# Fitting a Minibinder to Thiamine-Phosphate Synthase

Let's begin with a phenylalanine. It sits on a helix of our target, thiamine-phosphate synthase from Bacteroidota, offering an aromatic ring amid largely charged and polar neighbours. Our starting design, a 67-residue minibinder, meets that ring with its second and third helices.

Here is the target: MIEKLQFITQQNEKFTHLTAMEAALKAGVKWVQLRVKDQSADVVTDHAFKAMQLCDEYGAKLIINDYPLIAKETGAAGVHLGKDDVTVDQARKILGPDKIIGGTANTVQDIIGHERNGADYIGLGPFRFTTTKKKLSPVLGLEGYRQILKECTKRGIRVPIIAIGGIEIIDIPSLLGAGVYGIAASSLIIRNDISNTIKTINEILKVEKHYA

And here is the starting binder: SEEERDLAEWAKLDEPELVEVYLRLIDEMRSPRPGSPEAERAFRRGSLFRKEYRARYGREVVEVLPR

Folding the sequences together gives this model.
Amino acid sequence: MIEKLQFITQQNEKFTHLTAMEAALKAGVKWVQLRVKDQSADVVTDHAFKAMQLCDEYGAKLIINDYPLIAKETGAAGVHLGKDDVTVDQARKILGPDKIIGGTANTVQDIIGHERNGADYIGLGPFRFTTTKKKLSPVLGLEGYRQILKECTKRGIRVPIIAIGGIEIIDIPSLLGAGVYGIAASSLIIRNDISNTIKTINEILKVEKHYA
Amino acid sequence: SEEERDLAEWAKLDEPELVEVYLRLIDEMRSPRPGSPEAERAFRRGSLFRKEYRARYGREVVEVLPR
Repeated sequence: MIEKLQFITQQNEKFTHLTAMEAALKAGVKWVQLRVKDQSADVVTDHAFKAMQLCDEYGAKLIINDYPLIAKETGAAGVHLGKDDVTVDQARKILGPDKIIGGTANTVQDIIGHERNGADYIGLGPFRFTTTKKKLSPVLGLEGYRQILKECTKRGIRVPIIAIGGIEIIDIPSLLGAGVYGIAASSLIIRNDISNTIKTINEILKVEKHYA
Repeated sequence: SEEERDLAEWAKLDEPELVEVYLRLIDEMRSPRPGSPEAERAFRRGSLFRKEYRARYGREVVEVLPR
């Protein structure tokens, strides 16, 4: 079962991937994606084993970005796949039925494809402009989310939608109202007081989702 | 050194035997407390093993691990 808040790691002047992860885990995050870009698979594997140890200690689920084989090797809870990665069904063959597989989506067509291929969640974005990713698809905004989620409802699509890309705390209630299951955040968490930010986000998610 | 002993031990093994060694190393990387000397040793040995396996077989050990 996935959580309503996914913390996605990055490095900055204050944090490494692993120190950011540990701080978020101490603050109560239970769902973390290790997103290490522009490094060899061996470097990602080293990070993933250390991330698994941290997640085990705090009882959290680890998602590996891009690499199903590294998720398999390390025993991670699952993988998140971008558009240039293997397909969801290919990752399922590697990981089996019990692992969590998420897919990046920018359109209804992307969501349909991922659900058909057996994704467990969809990362739908970007909500707003952000510099976190090198290649950014067109911004959806709140109206884009409303339109996509309305179409998903019409089609009977039930896969959980996680909103991502430039989300601020003030955006969260409207995104939940549009029908997202939860959110993913990176810069929002690490650029602020990690503990207070996570607490505030979880309070908003708790109120909106306890009755869904 | 421990590295020299590990490499010498692994050099005697065939691929199925090496896979079994690596499965035990994976357990060792997950079992100890974070930051302990045991954990750091396991991470070093795991990294060394992957490099040695890649050098010997031209592929990643994860490609031949069981499901």

Every structure and binding change I describe is a computational prediction, with no measurement behind it. Each mutant is made from, and compared with, the best design so far, which I call the template.

## P34Y

Binder Pro34 sits in a loop, resting against the target's Gln53 and Glu57. The P34Y mutant is predicted to bind the target better, and it becomes the template.

The tyrosine keeps contact with target Gln53, leaves Glu57, and reaches Lys50 and Leu54. Its broad ring probably covers nonpolar surface that proline cannot reach.

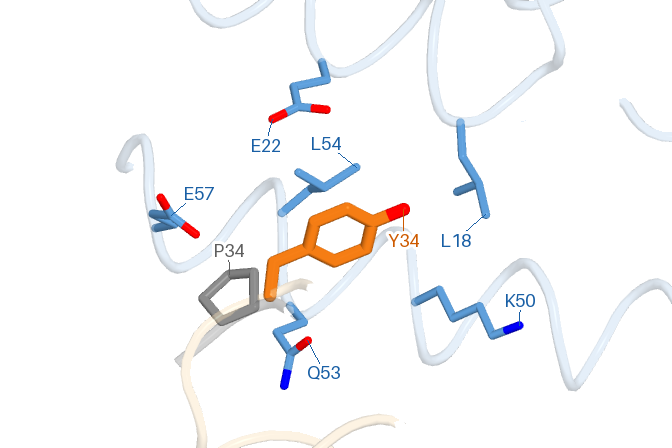
P34Y, with the old side chain in gray, the new one in orange, and target residues including Lys50, Gln53 and Leu54 in blue. Only one of the repeated predictions is pictured each time, with dashes for its possible hydrogen bonds; a bond that most other predictions lack is treated as absent in the text.

## A39T+R50M

Both edits fall in the binder's third helix. Ala39 grazes target Gln53, while Arg50 lies against target Thr45 and Phe49 and forms a salt bridge with Asp46. If we introduce A39T+R50M, we see far looser predicted binding.

The mutant cannot be reliably placed on the target, so we have no new contacts to read. Losing arginine's charge is a plausible cause, but threonine may contribute too.

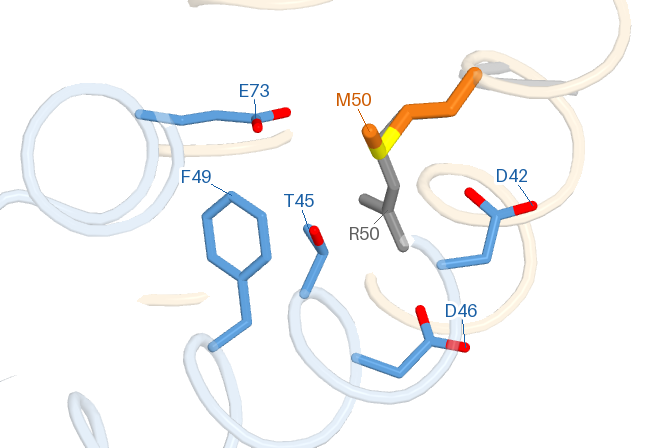
R50M, laid onto the template's pose, near target Thr45, Asp46 and Phe49.

## E3A+K51A

Binder Glu3, in the first helix, and Lys51, in the third, make no lasting contact with the target. Predicted binding after E3A+K51A is on par with that of the template, which we keep.

Neither alanine engages the target. The salt bridge from binder Arg50 to target Asp46 drops out, apparently at little net cost.

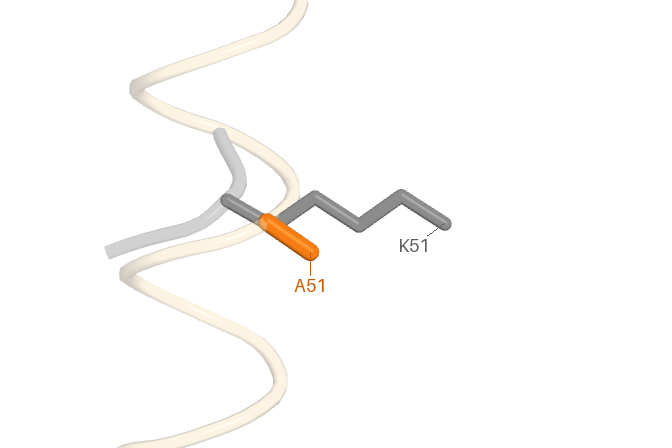
K51A, with no target residue close enough to draw.

## E3A

Now take the edit at binder Glu3 alone, away from the interface. What E3A does to modelled binding is essentially nothing, and the template stays.

Alanine finds no partner either, which suggests that the target is indifferent to this charge.

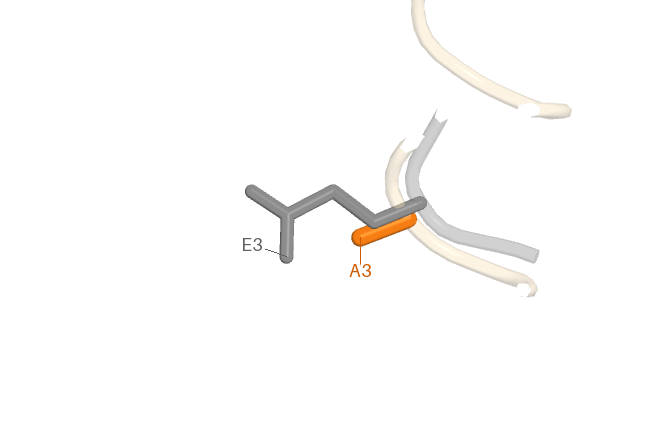
E3A, with no target residue within drawing range.

## R30A

Arg30, on the binder's second helix, forms a salt bridge with target Asp56. The computed verdict on R30A is neutral for binding, so arginine stays.

The bridge is gone, and alanine only brushes target Gln53. Perhaps the charged pair earns little more than it pays for shedding water.

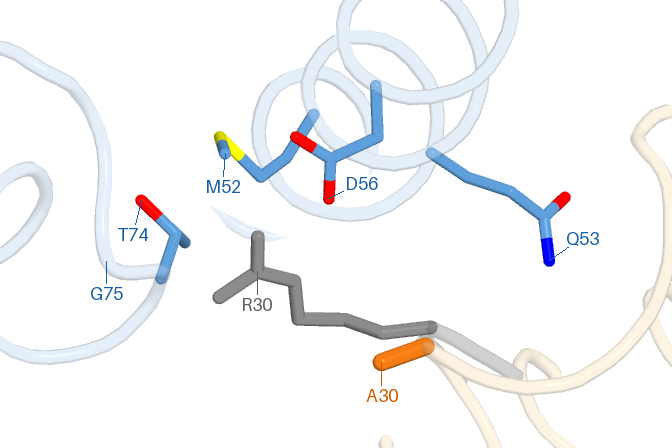
R30A beside target Met52, Gln53 and Asp56.

## I26A+Y34I

Binder Ile26, in the second helix, leans on target Phe49, and the loop's Tyr34 covers target Lys50, Gln53 and Leu54. The I26A+Y34I mutant is predicted to bind far worse.

Both replacements keep those partners, and Ile34 adds a backbone hydrogen bond to target Gln53. Elsewhere, binder Arg30 gives up target Asp56 for Phe49, while binder Arg50 leaves that ring. Smaller side chains may fill the interface less snugly, though we cannot divide the blame between the edits.

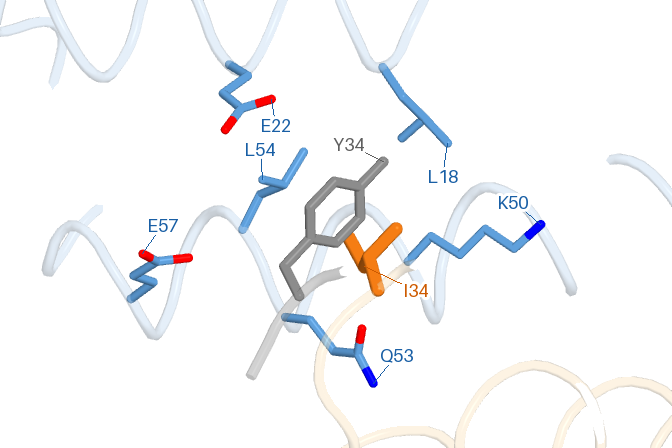
Y34I facing target Lys50, Gln53 and Leu54.

## R30H+F43W

Binder Arg30 pairs with target Asp56, and Phe43, on the binder's third helix, touches target Phe49 and Lys50. If we introduce R30H+F43W, predicted binding holds steady, and neither edit is kept.

Histidine meets target Met52 and hydrogen-bonds to the backbone of Thr74. Tryptophan retains only target Lys50, and binder Tyr34 gains a backbone hydrogen bond to target Glu57. The gains and losses may simply cancel.

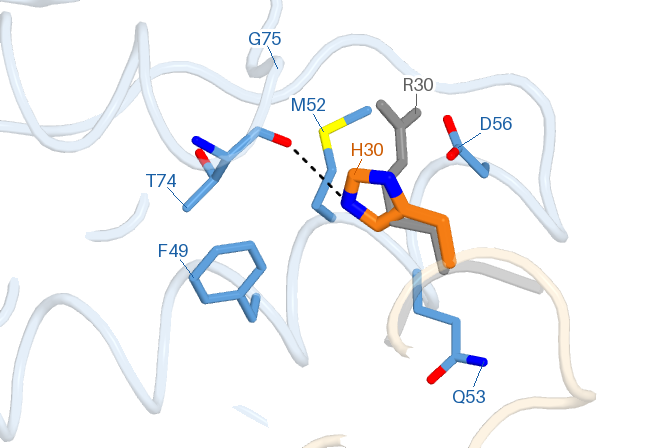
R30H among target Met52, Asp56 and Thr74.

## F43D+R67Q

Again we edit binder Phe43, which lies against target Phe49 and Lys50, this time with the binder's terminal Arg67, which skims target Lys72. Predicted binding after F43D+R67Q is better than the template's, and both edits carry forward.

Asp43 forms a salt bridge with target Lys50 and a hydrogen bond with Gln53, while Gln67 hydrogen-bonds to the backbone of target Ile94. Binder Tyr34 now reaches target Leu18, and binder Pro32 loses its backbone bond to target Gln53. A carboxylate plausibly suits a lysine and a glutamine, but neither edit is isolated here.

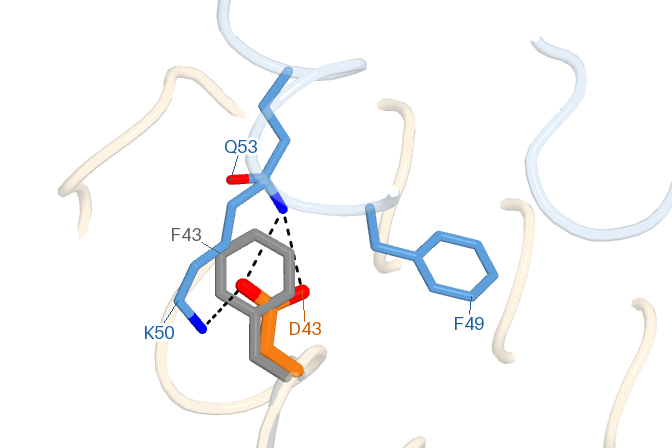
F43D next to target Phe49, Lys50 and Gln53.

## Y34P+D43F

These edits restore two starting residues. Binder Tyr34 currently covers target Leu18, Lys50, Gln53 and Leu54, and binder Asp43 makes polar contacts with that lysine and glutamine. What Y34P+D43F does to predicted binding is reduce it sharply.

Proline returns to target Gln53 and Glu57, and phenylalanine to target Phe49, Lys50 and Gln53. Binder Gln67 is still present, so it apparently cannot sustain the earlier gains alone.

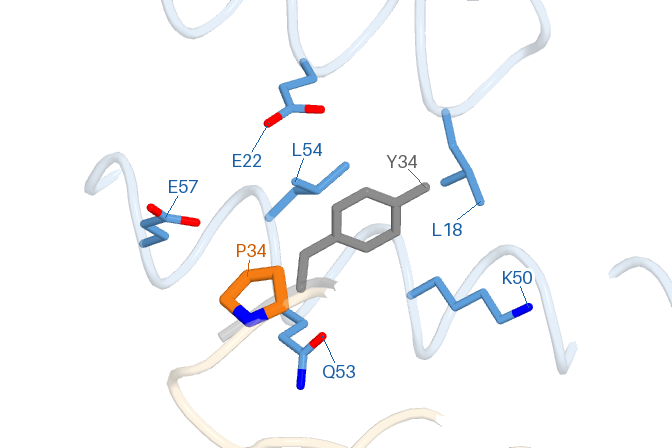
Y34P with target Leu18, Gln53, Leu54 and Glu57.

## A39L

Ala39, on the binder's third helix, has only a glancing contact with target Gln53. Our computed verdict on A39L is strongly destabilizing for binding.

Leucine settles against that glutamine, and binder Glu40 gains a salt bridge to target Lys50, but binder Tyr34 loses target Leu18. I suspect the extra bulk disturbs the neighbouring fit, as threonine may have done earlier. Notice that new contacts need not mean a better design.

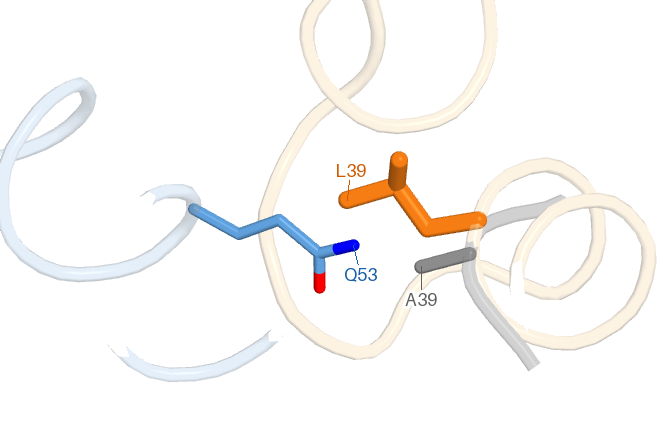
A39L alongside target Gln53.

## E3A on the current template

Binder Glu3 still has no steady partner on the target. The E3A mutant is predicted to bind about as well as the template, which stays unchanged.

Alanine again makes no lasting contact, consistent with a position outside the interface.

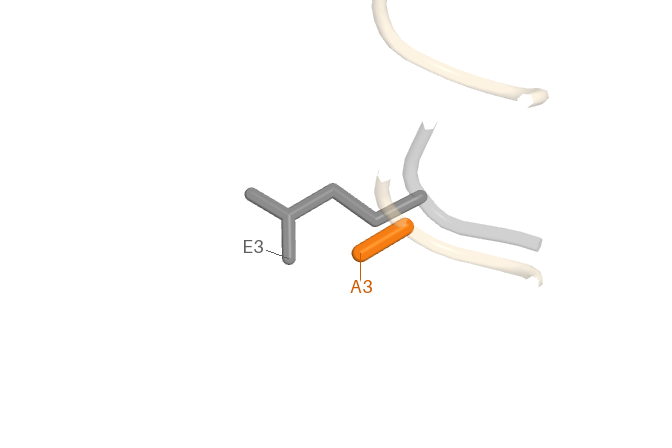
E3A, with no target residue near enough to show.

## R30S+R50Y

Binder Arg30 now touches target Met52 as well as Asp56, while binder Arg50 spans target Thr45, Asp46 and Phe49. If we introduce R30S+R50Y, we see much looser modelled binding.

No dependable bound arrangement emerges. Because R30A is tolerated on an earlier template, and both mutants lacking Arg50 fare badly, suspicion falls on R50Y. Still, neither mutant changes that position alone.

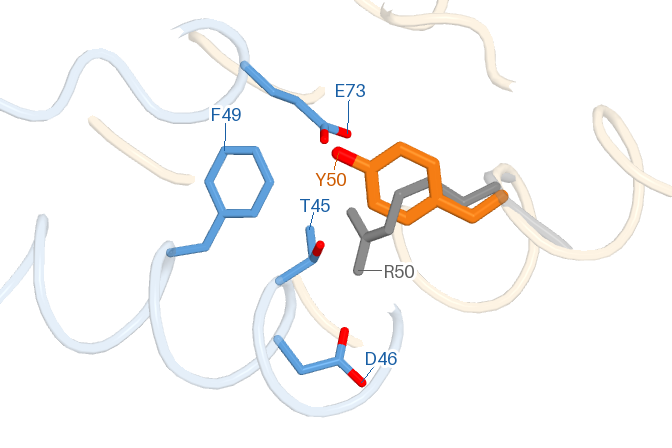
R50Y, superimposed on the template's pose, near target Thr45, Asp46 and Phe49.

## R54N

Arg54, on the binder's third helix, makes a salt bridge with target Asp42. Predicted binding after R54N is far worse than that of the template.

Asparagine holds no steady contact. Binder Arg50 picks up target Asp42, and binder Glu60 no longer sits close to that like charge, yet these changes do not compensate. The position seems to need arginine's reach, its positive charge, or both.

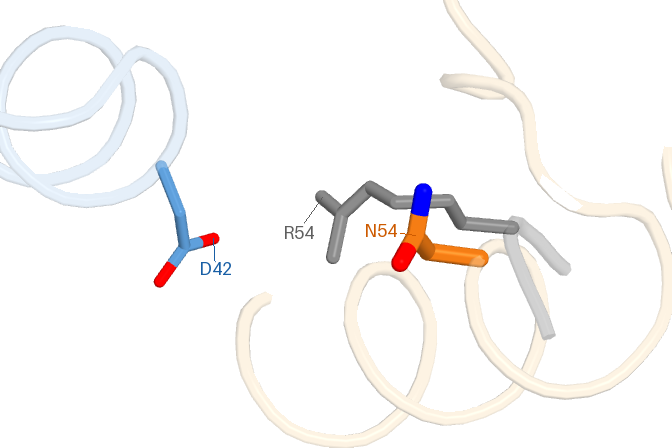
R54N opposite target Asp42.

## P66D

Pro66, in the binder's tail, lightly brushes target Lys72. The effect of P66D on computed binding is essentially nothing, so proline stays.

Aspartate does form a salt bridge with that lysine. On a tail that is probably mobile and surrounded by water, such a pair may be worth little.

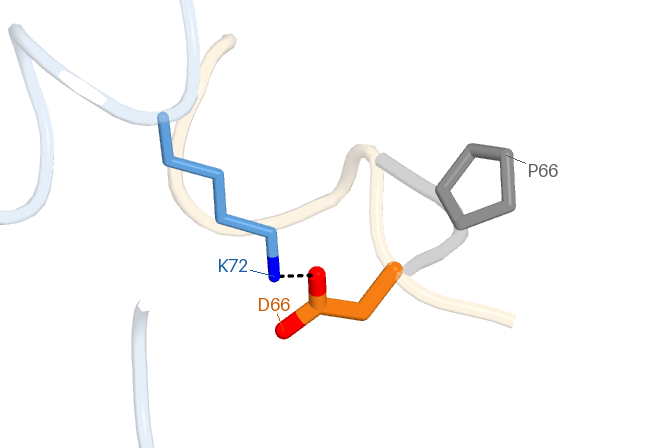
P66D near target Lys72.

## M29A

Met29, on the binder's second helix, rests on target Phe49 and makes a backbone hydrogen bond to Gln53. For M29A, the predicted verdict is neutral, and we keep the template.

Alanine preserves both interactions, so the rest of the methionine side chain appears dispensable.

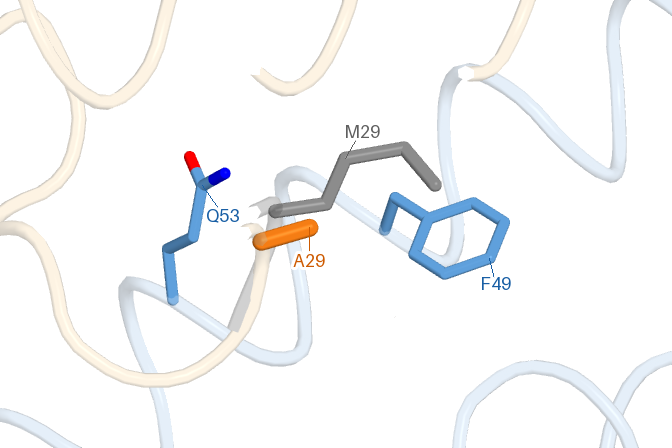
M29A beside target Phe49 and Gln53.

## Y22R

Tyr22, also on the binder's second helix, lies against target Glu73 and hydrogen-bonds to it. The Y22R mutant is expected to bind the target worse.

Arginine makes a salt bridge with the same glutamate, and binder Arg50 gains one with target Asp42. A rigid ring offering both packing and a hydrogen bond probably serves better here than a flexible charge.

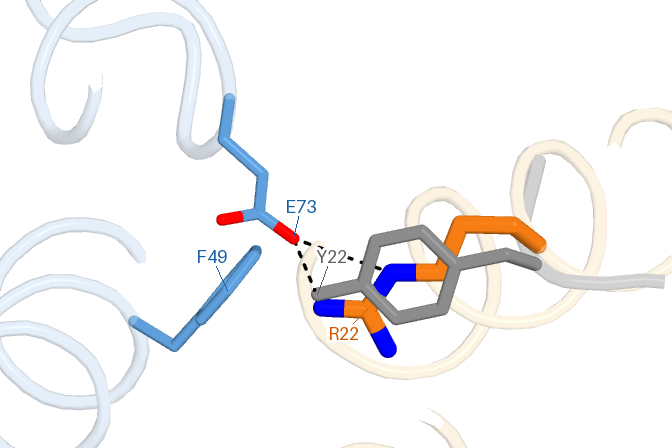
Y22R with target Phe49 and Glu73.

## P32A

Binder Pro32 lies in the loop after the second helix, in faint contact with target Gln53. If we introduce P32A, we see tighter predicted binding, and this mutant becomes the template.

Alanine touches that glutamine just as faintly, so the contacts do not explain the gain. Removing proline's constraint might let the loop settle more comfortably.

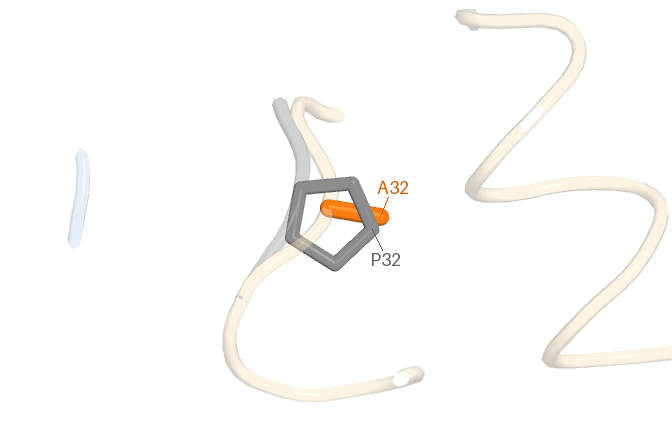
P32A, with no target residue close enough to appear.

## Y34P+V62S

Binder Tyr34 covers target Leu18, Lys50, Gln53 and Leu54, while Val62, in the binder's tail, nestles against target Leu69 and Glu73. Modelled binding after Y34P+V62S is far worse than the template's.

The mutant has no trustworthy placement on the target. Both edits remove nonpolar bulk, plausibly weakening separate patches at once, but valine's own contribution remains unknown.

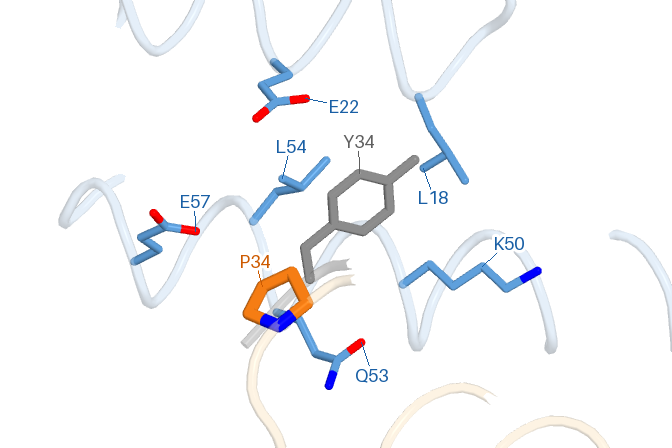
Y34P among target Leu18, Lys50, Gln53 and Leu54.

## P32A+P34Y+F43D+R67Q

These are the edits in our best design, which is predicted to bind far better than the start, through a confidently modelled interface.

Here is its sequence: SEEERDLAEWAKLDEPELVEVYLRLIDEMRSARYGSPEAERADRRGSLFRKEYRARYGREVVEVLPQ

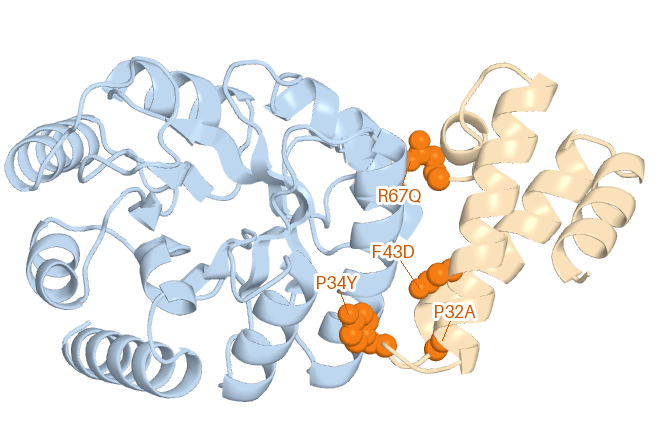
The whole final complex, with the target in pale blue, the binder in pale orange, and side chains that differ from the start as orange spheres.

So what does this target want? The predictions favor tyrosine at binder position 34, spread across target Leu18, Lys50, Gln53 and Leu54. They also favor a long, positive arginine at binder position 54 for target Asp42, and tyrosine over arginine at binder position 22 for target Glu73. Small alanines suit binder positions 32 and 39. Single edits support each of these choices.

With less certainty, because the evidence comes from paired edits, they favor a substantial nonpolar side chain such as binder Ile26 on target Phe49, and binder Arg50 across that ring and Asp46. The same caution covers binder Val62 on target Leu69, and the polar binder residues Asp43 and Gln67. In the final model, Asp43 keeps only its hydrogen bond to target Gln53, and Gln67 has no steady contact.

The predictions argue against proline at binder position 34, bulk at 39, and giving up the arginine at 54 or, probably, at 50. They tolerate changes at binder positions 3, 29, 30, 51 and 66. And they warn against judging a design by its salt bridges alone: removing the binder's Arg54 costs a great deal of predicted binding, while removing its Arg30 costs almost none.